# Review of an antibody Fv against an AraC family transcriptional regulator

The target is an AraC family transcriptional regulator from an unclassified Sphingobacterium, possibly a single domain of it.

Target sequence: MRKFGINEYKLKNAFKDIFGDTVFSYIRKQKLKRAKDLLLNSELEIKEIAFLTGFKYWHHFVKVYFVYFHMKPQEVRIHQSC

Starting Fv, numbered sequentially along each chain: VH: QVQLVQSGAEVKKPGSSVKVSCKASGGNFRNYGISWVRQAPGQGLEWMGWIASLLGKANYAQKFQGRVIITADESSNTAYMELNSLKSEDTAVYYCAKRQRKRVITNGRTRLRYQFIWGQGTMVTVSS VL: DIVLTQTPLSLPVSLGDQASISCRSSQSDDDDDDDSDLHWYLQKPGQSPKLLIYKNSNRASGVPDRFSGSGSGTDFTLKISRVEAEDLGVYFCSQEGEEPFLTFGAGTKLELK

This is the structural model for those sequences.
């Protein structure tokens, strides 16, 4: 996550007022939504999806994903019907 | 069934480059990644890198960082591995490989079965 | 980086023997499922590697039940209950990780005495 220069405080507050989240939380949510799409629509592995969506450590990705979606990435694919 | 068909054998001089192709048939590799693995004569397997064409991102083994370029052409369903500044120790068989998952039902329980599909290999000989 | 250490590097056998091959990982691959991301391959002369066991203990399609994988943490074992001529070749363990995405053991050559 990269900060935006000298006016970060004003940008962060304006962003939070508009979107209901901090810039960092919003970006993390978008990464997780992209990861879910890859889980459902590709044959990529969990570790590969973590890499592609910008998570440095796949165990951290799994924890954050679970907190947000209430289901582990591994379980998402097992519960898809044939 | 996905098959990986690689380009033919090459003989190269030290200092030159080689570009090996890997065409997937029976599937579309944008939905999965392709790894490149090499094997020098009489030696073990060495992972070089990986690509997923969906995002155009590659992940390279540290040993090959800066010398290998892995790309993909989605329209031809073909991945490429280019190795630069060739040396005699780069003489090897170069493989592309992909992981494949299938759902199977065993005694009322859904399981993920894994398969690894390898290309036939491409011999690259580097000699002066 | 993860390093896989295979022992032995050469395993001479007679047909019908039991065989056991060890793979030790330098780092534990502890994800949230019960299975490790450790796999076993057989490579016969002049051929591409062929998957035998995936995620520690699961036999790949078409692999005879005389092959079994076990282990946990950093220590993993491939066993062949009754070696047949078609089992001769070089066996590799591999492990999936983050850096690198994939690593291989040096191999174990299963060969006739």
């Amino acid at each position: 996550m990269r900060k935006f220069g000298i006016n970060e405080y004003k940008l962060k507050n304006a962003f939070k007022d508009i979107f209901g989240d901090t810039v960092f939380s919003y970006i993390r949510k978008q990464k997780l939504k992209r990861a879910k799409d890859l889980l459902l629509n590709s044959e990529l592995e969990i570790k590969e999806i973590a890499f592609l969506t910008g998570f440095k450590y796949w165990h951290h990705f799994v924890k954050v994903y679970f907190v947000y979606f209430h289901m582990k990435p591994q379980e998402v694919r097992i519960h898809q019907s044939c | 069934q996905v098959q990986l068909v690689q380009s033919g054998a090459e003989v190269k001089k030290p200092g030159s480059s080689v570009k090996v192709s890997c065409k997937a048939s029976g599937g579309n590799f944008r939905n999965y990644g392709i790894s490149w693995v090499r094997q020098a004569p009489g030696q073990g397997l060495e992972w070089m890198g990986w690509i997923a064409s969906l995002l155009g991102k590659a992940n390279y083994a540290q040993k090959f960082q800066g010398r290998v370029i892995i790309t993909a052409d989605e329209s031809s369903n073909t991945a490429y591995m280019e190795l630069n500044s060739l040396k005699s120790e780069d003489t090897a068989v170069y493989y592309c490989a992909k992981r494949q998952r299938k759902r199977v039902i065993t005694n009322g329980r859904t399981r993920l079965r894994y398969q690894f599909i390898w290309g036939q290999g491409t011999m690259v000989t580097v000699s002066s | 980086d993860i390093v896989l250490t295979q022992t032995p590097l050469s395993l001479p056998v007679s047909l019908g023997d039991q065989a056991s091959i060890s793979c030790r990982s330098s780092q534990s691959d502890d994800d949230d499922d019960d299975d490790s991301d450790l796999h076993w391959y057989l490579q016969k002369p002049g051929q591409s590697p062929k998957l035998l066991i995936y995620k520690n203990s699961n036999r790949a399609s078409g692999v005879p039940d005389r092959f079994s994988g076990s282990g946990s943490g950093t220590d993993f074992t491939l066993k062949i209950s009754r070696v047949e001529a078609e089992d001769l070749g070089v066996y590799f363990c591999s492990q999936e990780g983050e850096e690198p995405f994939l690593t291989f053991g040096a191999g174990t050559k299963l060969e006739l005495k």

Every structure and binding outcome here is a computational prediction, and none comes from an assay.

Mutant 1. The swap is heavy Asn59Tyr, in CDR-H2; relative to the starting design, predicted binding deteriorates. The asparagine rests against target Phe51, on a helix. Tyrosine could in principle stack with that ring, but the mutant yields no reliable pose in which to look for such a contact. The larger side chain may simply fit poorly, and heavy Asn59 stays.

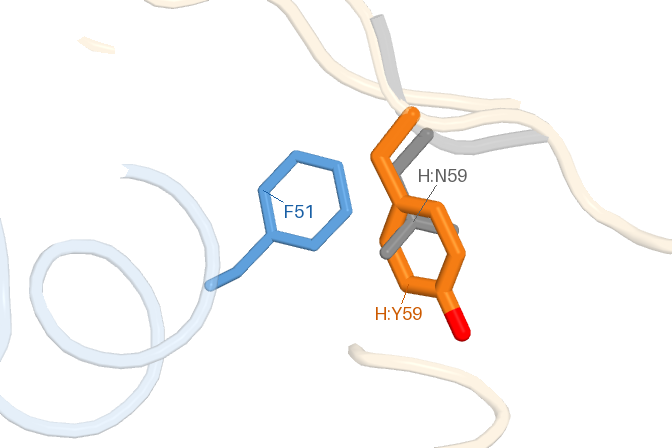
Heavy Asn59Tyr beside target Phe51, with the old side chain in gray, the new one in orange and the target residue in blue. Dashes in these pictures mark polar contacts in a single prediction; the text counts only contacts that most of the models share.

Mutant 2. Against the best design so far, still the starting one, heavy Arg99Pro loses heavily on predicted affinity. This CDR-H3 arginine lies against target Glu45 and forms salt bridges with both Glu45 and Glu48. The mutant cannot be placed on the target with confidence. Proline removes the positive charge and also constrains the backbone, so either effect could be responsible.

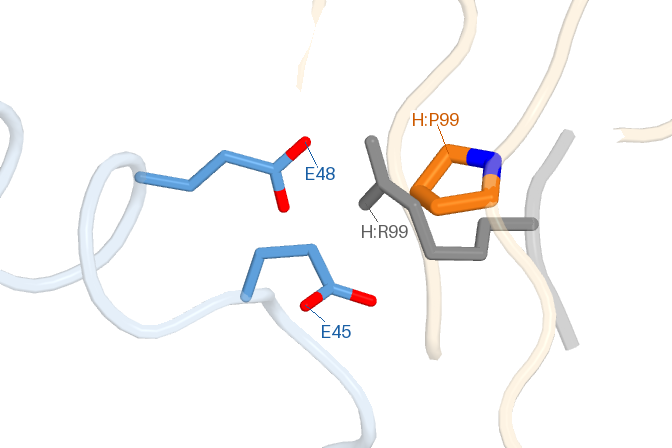
Heavy Arg99Pro with target Glu45 and Glu48.

Mutant 3. The binder bearing heavy Arg99Ala is predicted to underperform the best design so far by a wide margin. Again there is no dependable pose. Alanine is far easier on a backbone than proline, yet it is equally unable to pair with target Glu45 and Glu48. That points to the missing arginine side chain as the shared problem.

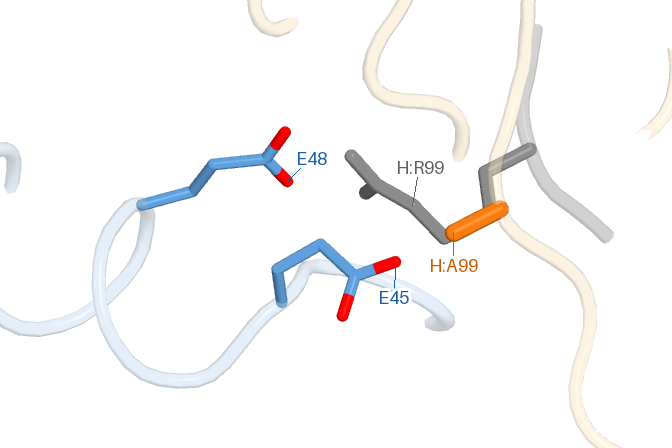
Heavy Arg99Ala with target Glu45 and Glu48.

Mutant 4. The swap is heavy Arg99Thr; relative to the best design so far, modelled binding deteriorates sharply. Threonine offers a hydroxyl for hydrogen bonding, but it is short and neutral, and its placement is uncertain. Polarity alone seems a poor substitute for a long, positively charged side chain facing the target's glutamates.

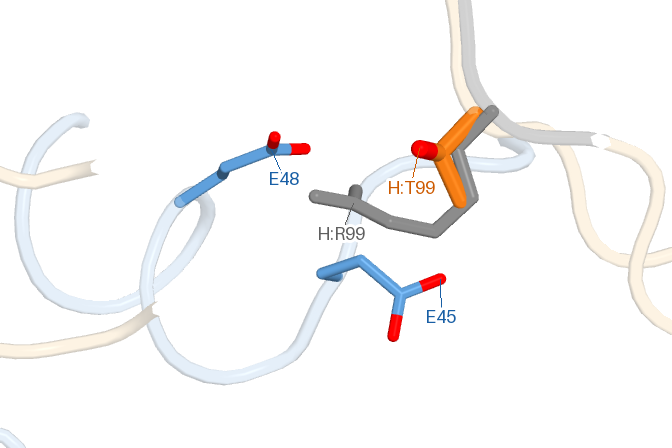
Heavy Arg99Thr, laid onto the earlier design's pose, with target Glu45 and Glu48.

Mutant 5. Against the best design so far, heavy Trp50Lys loses on computed affinity. The CDR-H2 tryptophan covers target Leu44, Glu48, Phe51 and Leu52 and hydrogen-bonds to Glu48. Lysine might pair with that glutamate, but no trustworthy pose emerges to show it. The likely cost is the broad indole ring, which suits a largely hydrophobic patch while still supplying a hydrogen bond donor.

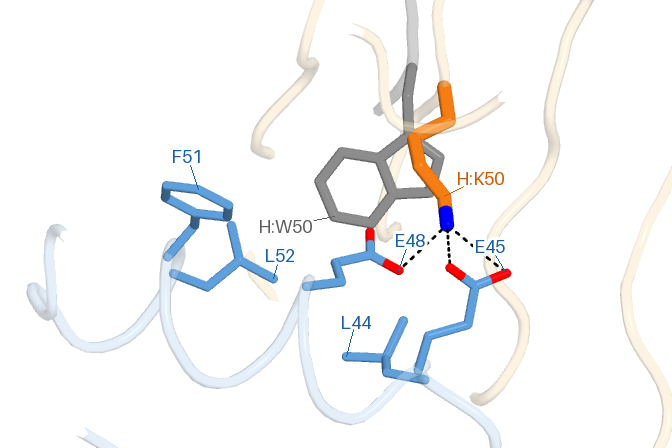
Heavy Trp50Lys with target Leu44, Glu45, Glu48, Phe51 and Leu52.

Mutant 6. The binder bearing light Phe101Tyr, in CDR-L3, is expected to fall far short of the best design so far. The phenylalanine sits against target Glu48 and Phe51, and the swap adds only a hydroxyl. That group may lack room or be buried without a partner, although the mutant's structure is too uncertain to establish why so small a change costs so much.

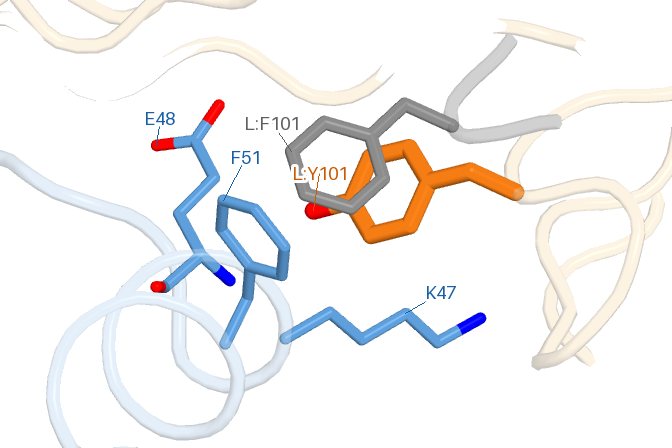
Light Phe101Tyr with target Lys47, Glu48 and Phe51.

Mutant 7. With heavy Asn59Thr, predicted binding deteriorates relative to the best design so far. Threonine is close to asparagine in size but branches nearer the backbone, and no reliable pose shows whether it still meets target Phe51. Since tyrosine also loses here, bulk alone is an unlikely explanation. The particular shape or amide group of asparagine may be what matters.

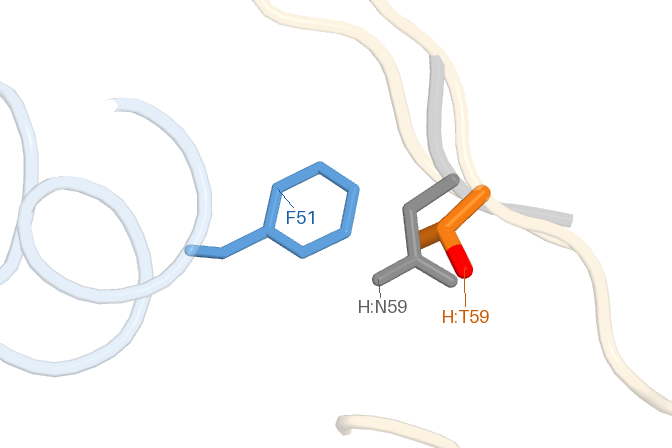
Heavy Asn59Thr beside target Phe51.

Mutant 8. Against the best design so far, the pairing of heavy Tyr32Met and heavy Arg99Leu loses badly on predicted affinity. The CDR-H1 tyrosine only grazes target Glu43 and Leu44, whereas the arginine holds the salt bridges to Glu45 and Glu48. Neither replacement can be located with confidence. The loss agrees with the other swaps of heavy Arg99, but the methionine's share cannot be separated out.

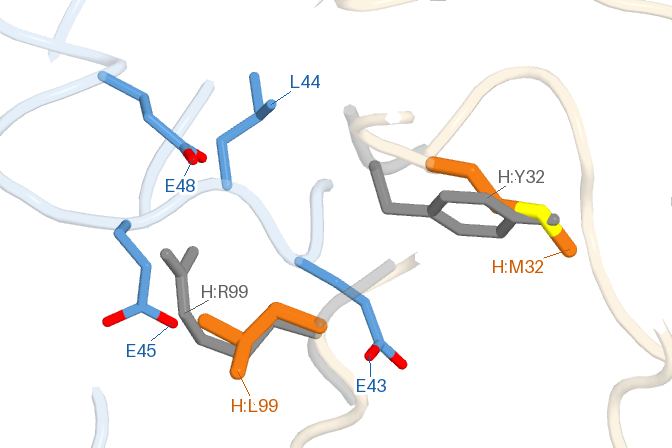
Heavy Arg99Leu and Tyr32Met, laid onto the earlier design's pose, with target Glu43, Leu44, Glu45 and Glu48.

Mutant 9. The binder bearing heavy Gly33Tyr and light Asp31Gly is predicted to perform far below the best design so far. Both original residues make only marginal contact, heavy Gly33 in CDR-H1 with target Leu44 and light Asp31 in CDR-L1 with target His59. A large ring in place of glycine could crowd the interface, while a new glycine could loosen the light chain loop. Without a credible pose or a single swap, neither can be blamed individually.

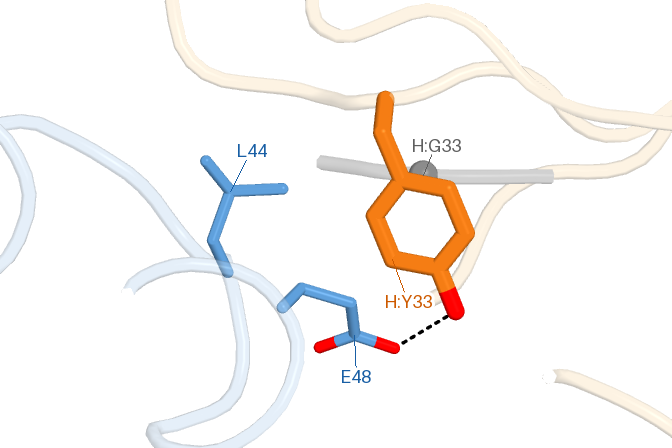
Heavy Gly33Tyr with target Leu44 and Glu48.

Mutant 10. The swaps are heavy Tyr32Arg and light Asp37Leu; relative to the best design so far, computed binding deteriorates steeply. The tyrosine skims target Glu43 and Leu44, and the CDR-L1 aspartate forms a salt bridge with target Lys47. Arginine could be attracted to Glu43, but leucine cannot keep the bridge. That lost pairing is a plausible cause, though the swaps are tested together and the mutant has no settled pose.

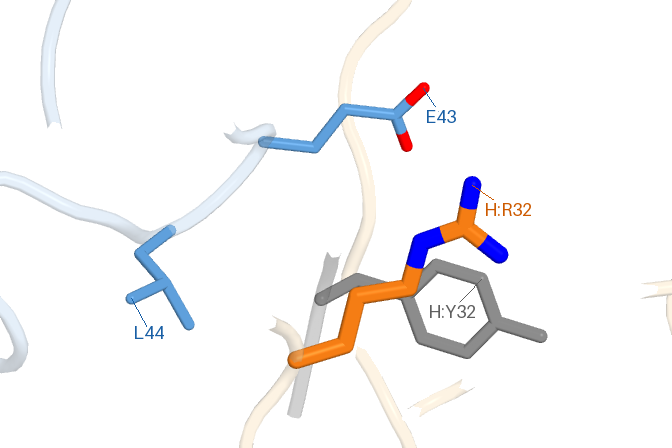
Heavy Tyr32Arg with target Glu43 and Leu44.

Mutant 11. Against the best design so far, the combination of heavy Leu54Ile and light Glu99Gly wins on predicted affinity. Neither original residue touches the target consistently. Now the CDR-H2 isoleucine packs against target Leu38, and the CDR-L3 glycine brushes Lys47, Glu48 and Phe51. Elsewhere, heavy Ala52 meets target Leu44, heavy Lys98 forms a salt bridge with Glu43, and light Pro100 reaches Phe51. Heavy Trp50 loses target Leu44, heavy Arg99 loses its bridge to Glu48, and light Glu96 no longer sits near the like charge of Glu45. Better hydrophobic fit and less repulsion from an acidic surface may both contribute, but neither swap is isolated. Both are carried forward.

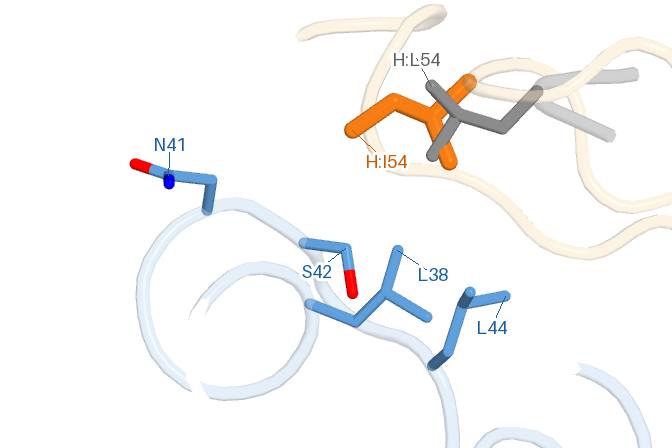
Heavy Leu54Ile with target Leu38, Asn41, Ser42 and Leu44.

Mutant 12. The binder bearing heavy Lys57Ile is predicted to outperform the best design so far, mutant 11. This CDR-H2 position lies against target Leu52 both before and after, so the contacts alone do not explain the gain. A branched hydrocarbon is probably a better neighbor for leucine than a flexible, charged lysine. The swap is kept.

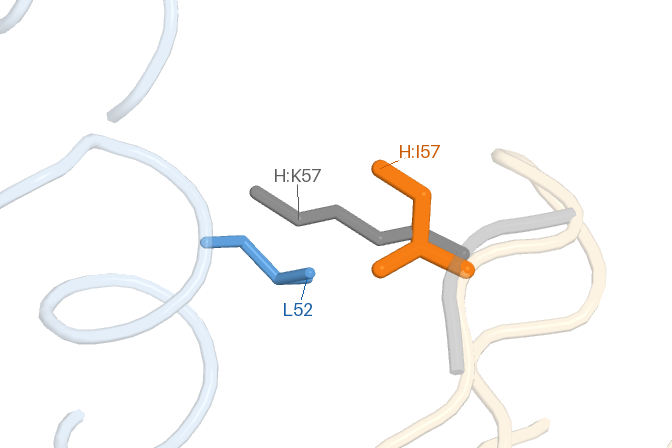
Heavy Lys57Ile beside target Leu52.

Mutant 13. The swap is heavy Arg103Val, in CDR-H3; relative to the best design so far, mutant 12, predicted binding is about unchanged. The arginine hydrogen-bonds to the backbone of target Ile78 and Gln80 and leans on Gln80, whereas valine makes only glancing contact with Ser81. Meanwhile heavy Arg99 regains its bridge to target Glu48, light Phe101 picks up Phe51, and heavy Arg101 stops packing against Glu43. Either the bonds near the target's C-terminus add little or these shifts compensate for them. The swap is not adopted.

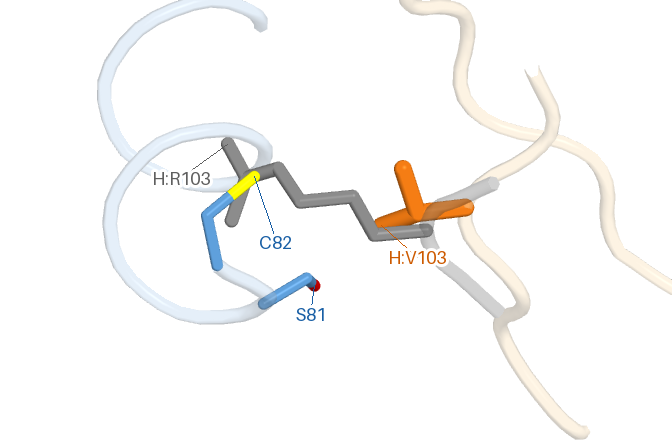
Heavy Arg103Val, with the old binder laid onto the new pose, near target Ser81 and Cys82.

Mutant 14. Against the best design so far, still mutant 12, heavy Asn31Lys wins on modelled affinity. The CDR-H1 asparagine touches target Ser42 and shares a backbone-to-backbone hydrogen bond with Glu43. Lysine preserves that bond and lies along Asn41, Ser42 and Glu43. Nearby, heavy Ile54 gains target Asn41 and Ser42 and heavy Leu55 gains Leu38, while heavy Trp50 gives up Phe51 and heavy Ala52 gives up Leu52. The longer side chain appears to cover this junction of helix and loop more fully. Its charge may also suit Glu43, although no salt bridge is seen. The swap is carried forward.

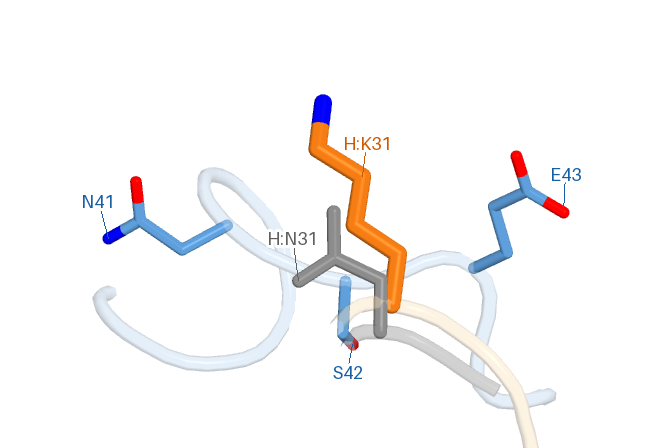
Heavy Asn31Lys with target Asn41, Ser42 and Glu43.

Mutant 15. The binder bearing heavy Ile57Pro and light Asp37Ile is predicted to trail far behind the best design so far, mutant 14. Proline has no lasting contact with the target where isoleucine meets Leu52, and light Ile37 only grazes target Lys47 where aspartate forms a salt bridge. Heavy Trp50, Thr110 and Tyr114 gain packing with target Leu44, Ile78 and Glu45, respectively, but heavy Lys31, Tyr32 and Ala52 lose theirs with Asn41, Glu43 and Leu44. Either swap could account for the drop, and neither is kept.

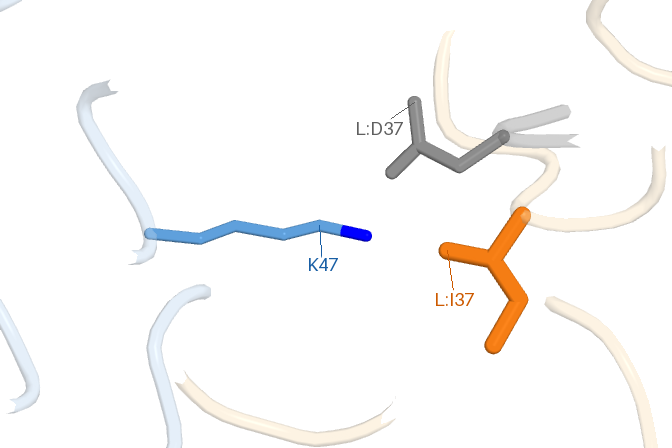
Light Asp37Ile beside target Lys47.

The best design overall is mutant 14, which carries heavy Asn31Lys, Leu54Ile and Lys57Ile together with light Glu99Gly. Its predicted binding is far better than that of the starting design, and its interface is modelled with moderate confidence.

Final Fv: VH: QVQLVQSGAEVKKPGSSVKVSCKASGGNFRKYGISWVRQAPGQGLEWMGWIASILGIANYAQKFQGRVIITADESSNTAYMELNSLKSEDTAVYYCAKRQRKRVITNGRTRLRYQFIWGQGTMVTVSS VL: DIVLTQTPLSLPVSLGDQASISCRSSQSDDDDDDDSDLHWYLQKPGQSPKLLIYKNSNRASGVPDRFSGSGSGTDFTLKISRVEAEDLGVYFCSQEGEGPFLTFGAGTKLELK

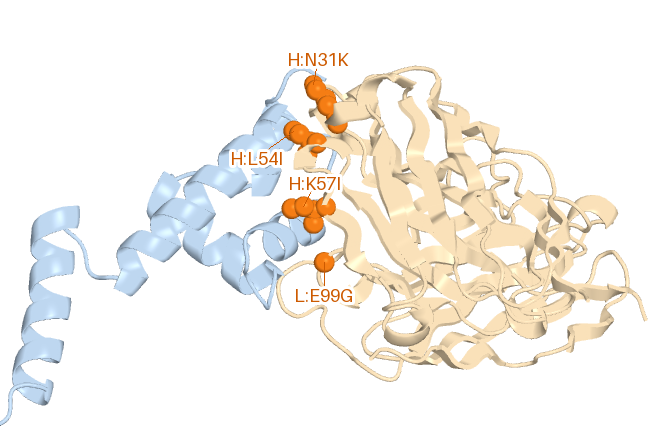
The whole final complex, with the target in pale blue, the binder in pale orange and the side chains that differ from the start as orange spheres.

The predictions favor a binder that meets the target's acidic loop with long, positive side chains. In the final design, heavy Lys98 pairs with target Glu43, heavy Arg101 pairs with Glu45, and heavy Lys31 stretches along Asn41 to Glu43. Heavy Arg99 has the strongest support, since every mutant lacking it fares far worse. It ends up against target Glu45 without a salt bridge, however, so its value may lie in shape and overall charge as much as in any one ion pair.

On the target's helices, the predictions favor hydrophobic cover: heavy Ile54 and Leu55 on Leu38, heavy Trp50, Leu55 and Ile57 on Leu52, and light Pro100 and Phe101 on Phe51. Heavy Trp50 also hydrogen-bonds to target Glu48, and asparagine is the best residue tried at heavy 59, beside Phe51. Target Lys47 appears to want an acidic partner at light 37, while glycine is preferred to glutamate at light 99, though both readings, like the case for heavy Ile54, rest on paired swaps.

The predictions argue against replacing heavy Arg99, putting lysine at heavy 50, adding a hydroxyl to light Phe101, or using tyrosine or threonine at heavy 59. Less certainly, they disfavor bulk at heavy 33, proline at heavy 57 and a hydrophobic residue at light 37. Heavy Arg103 looks more forgiving, since valine there leaves predicted binding about the same.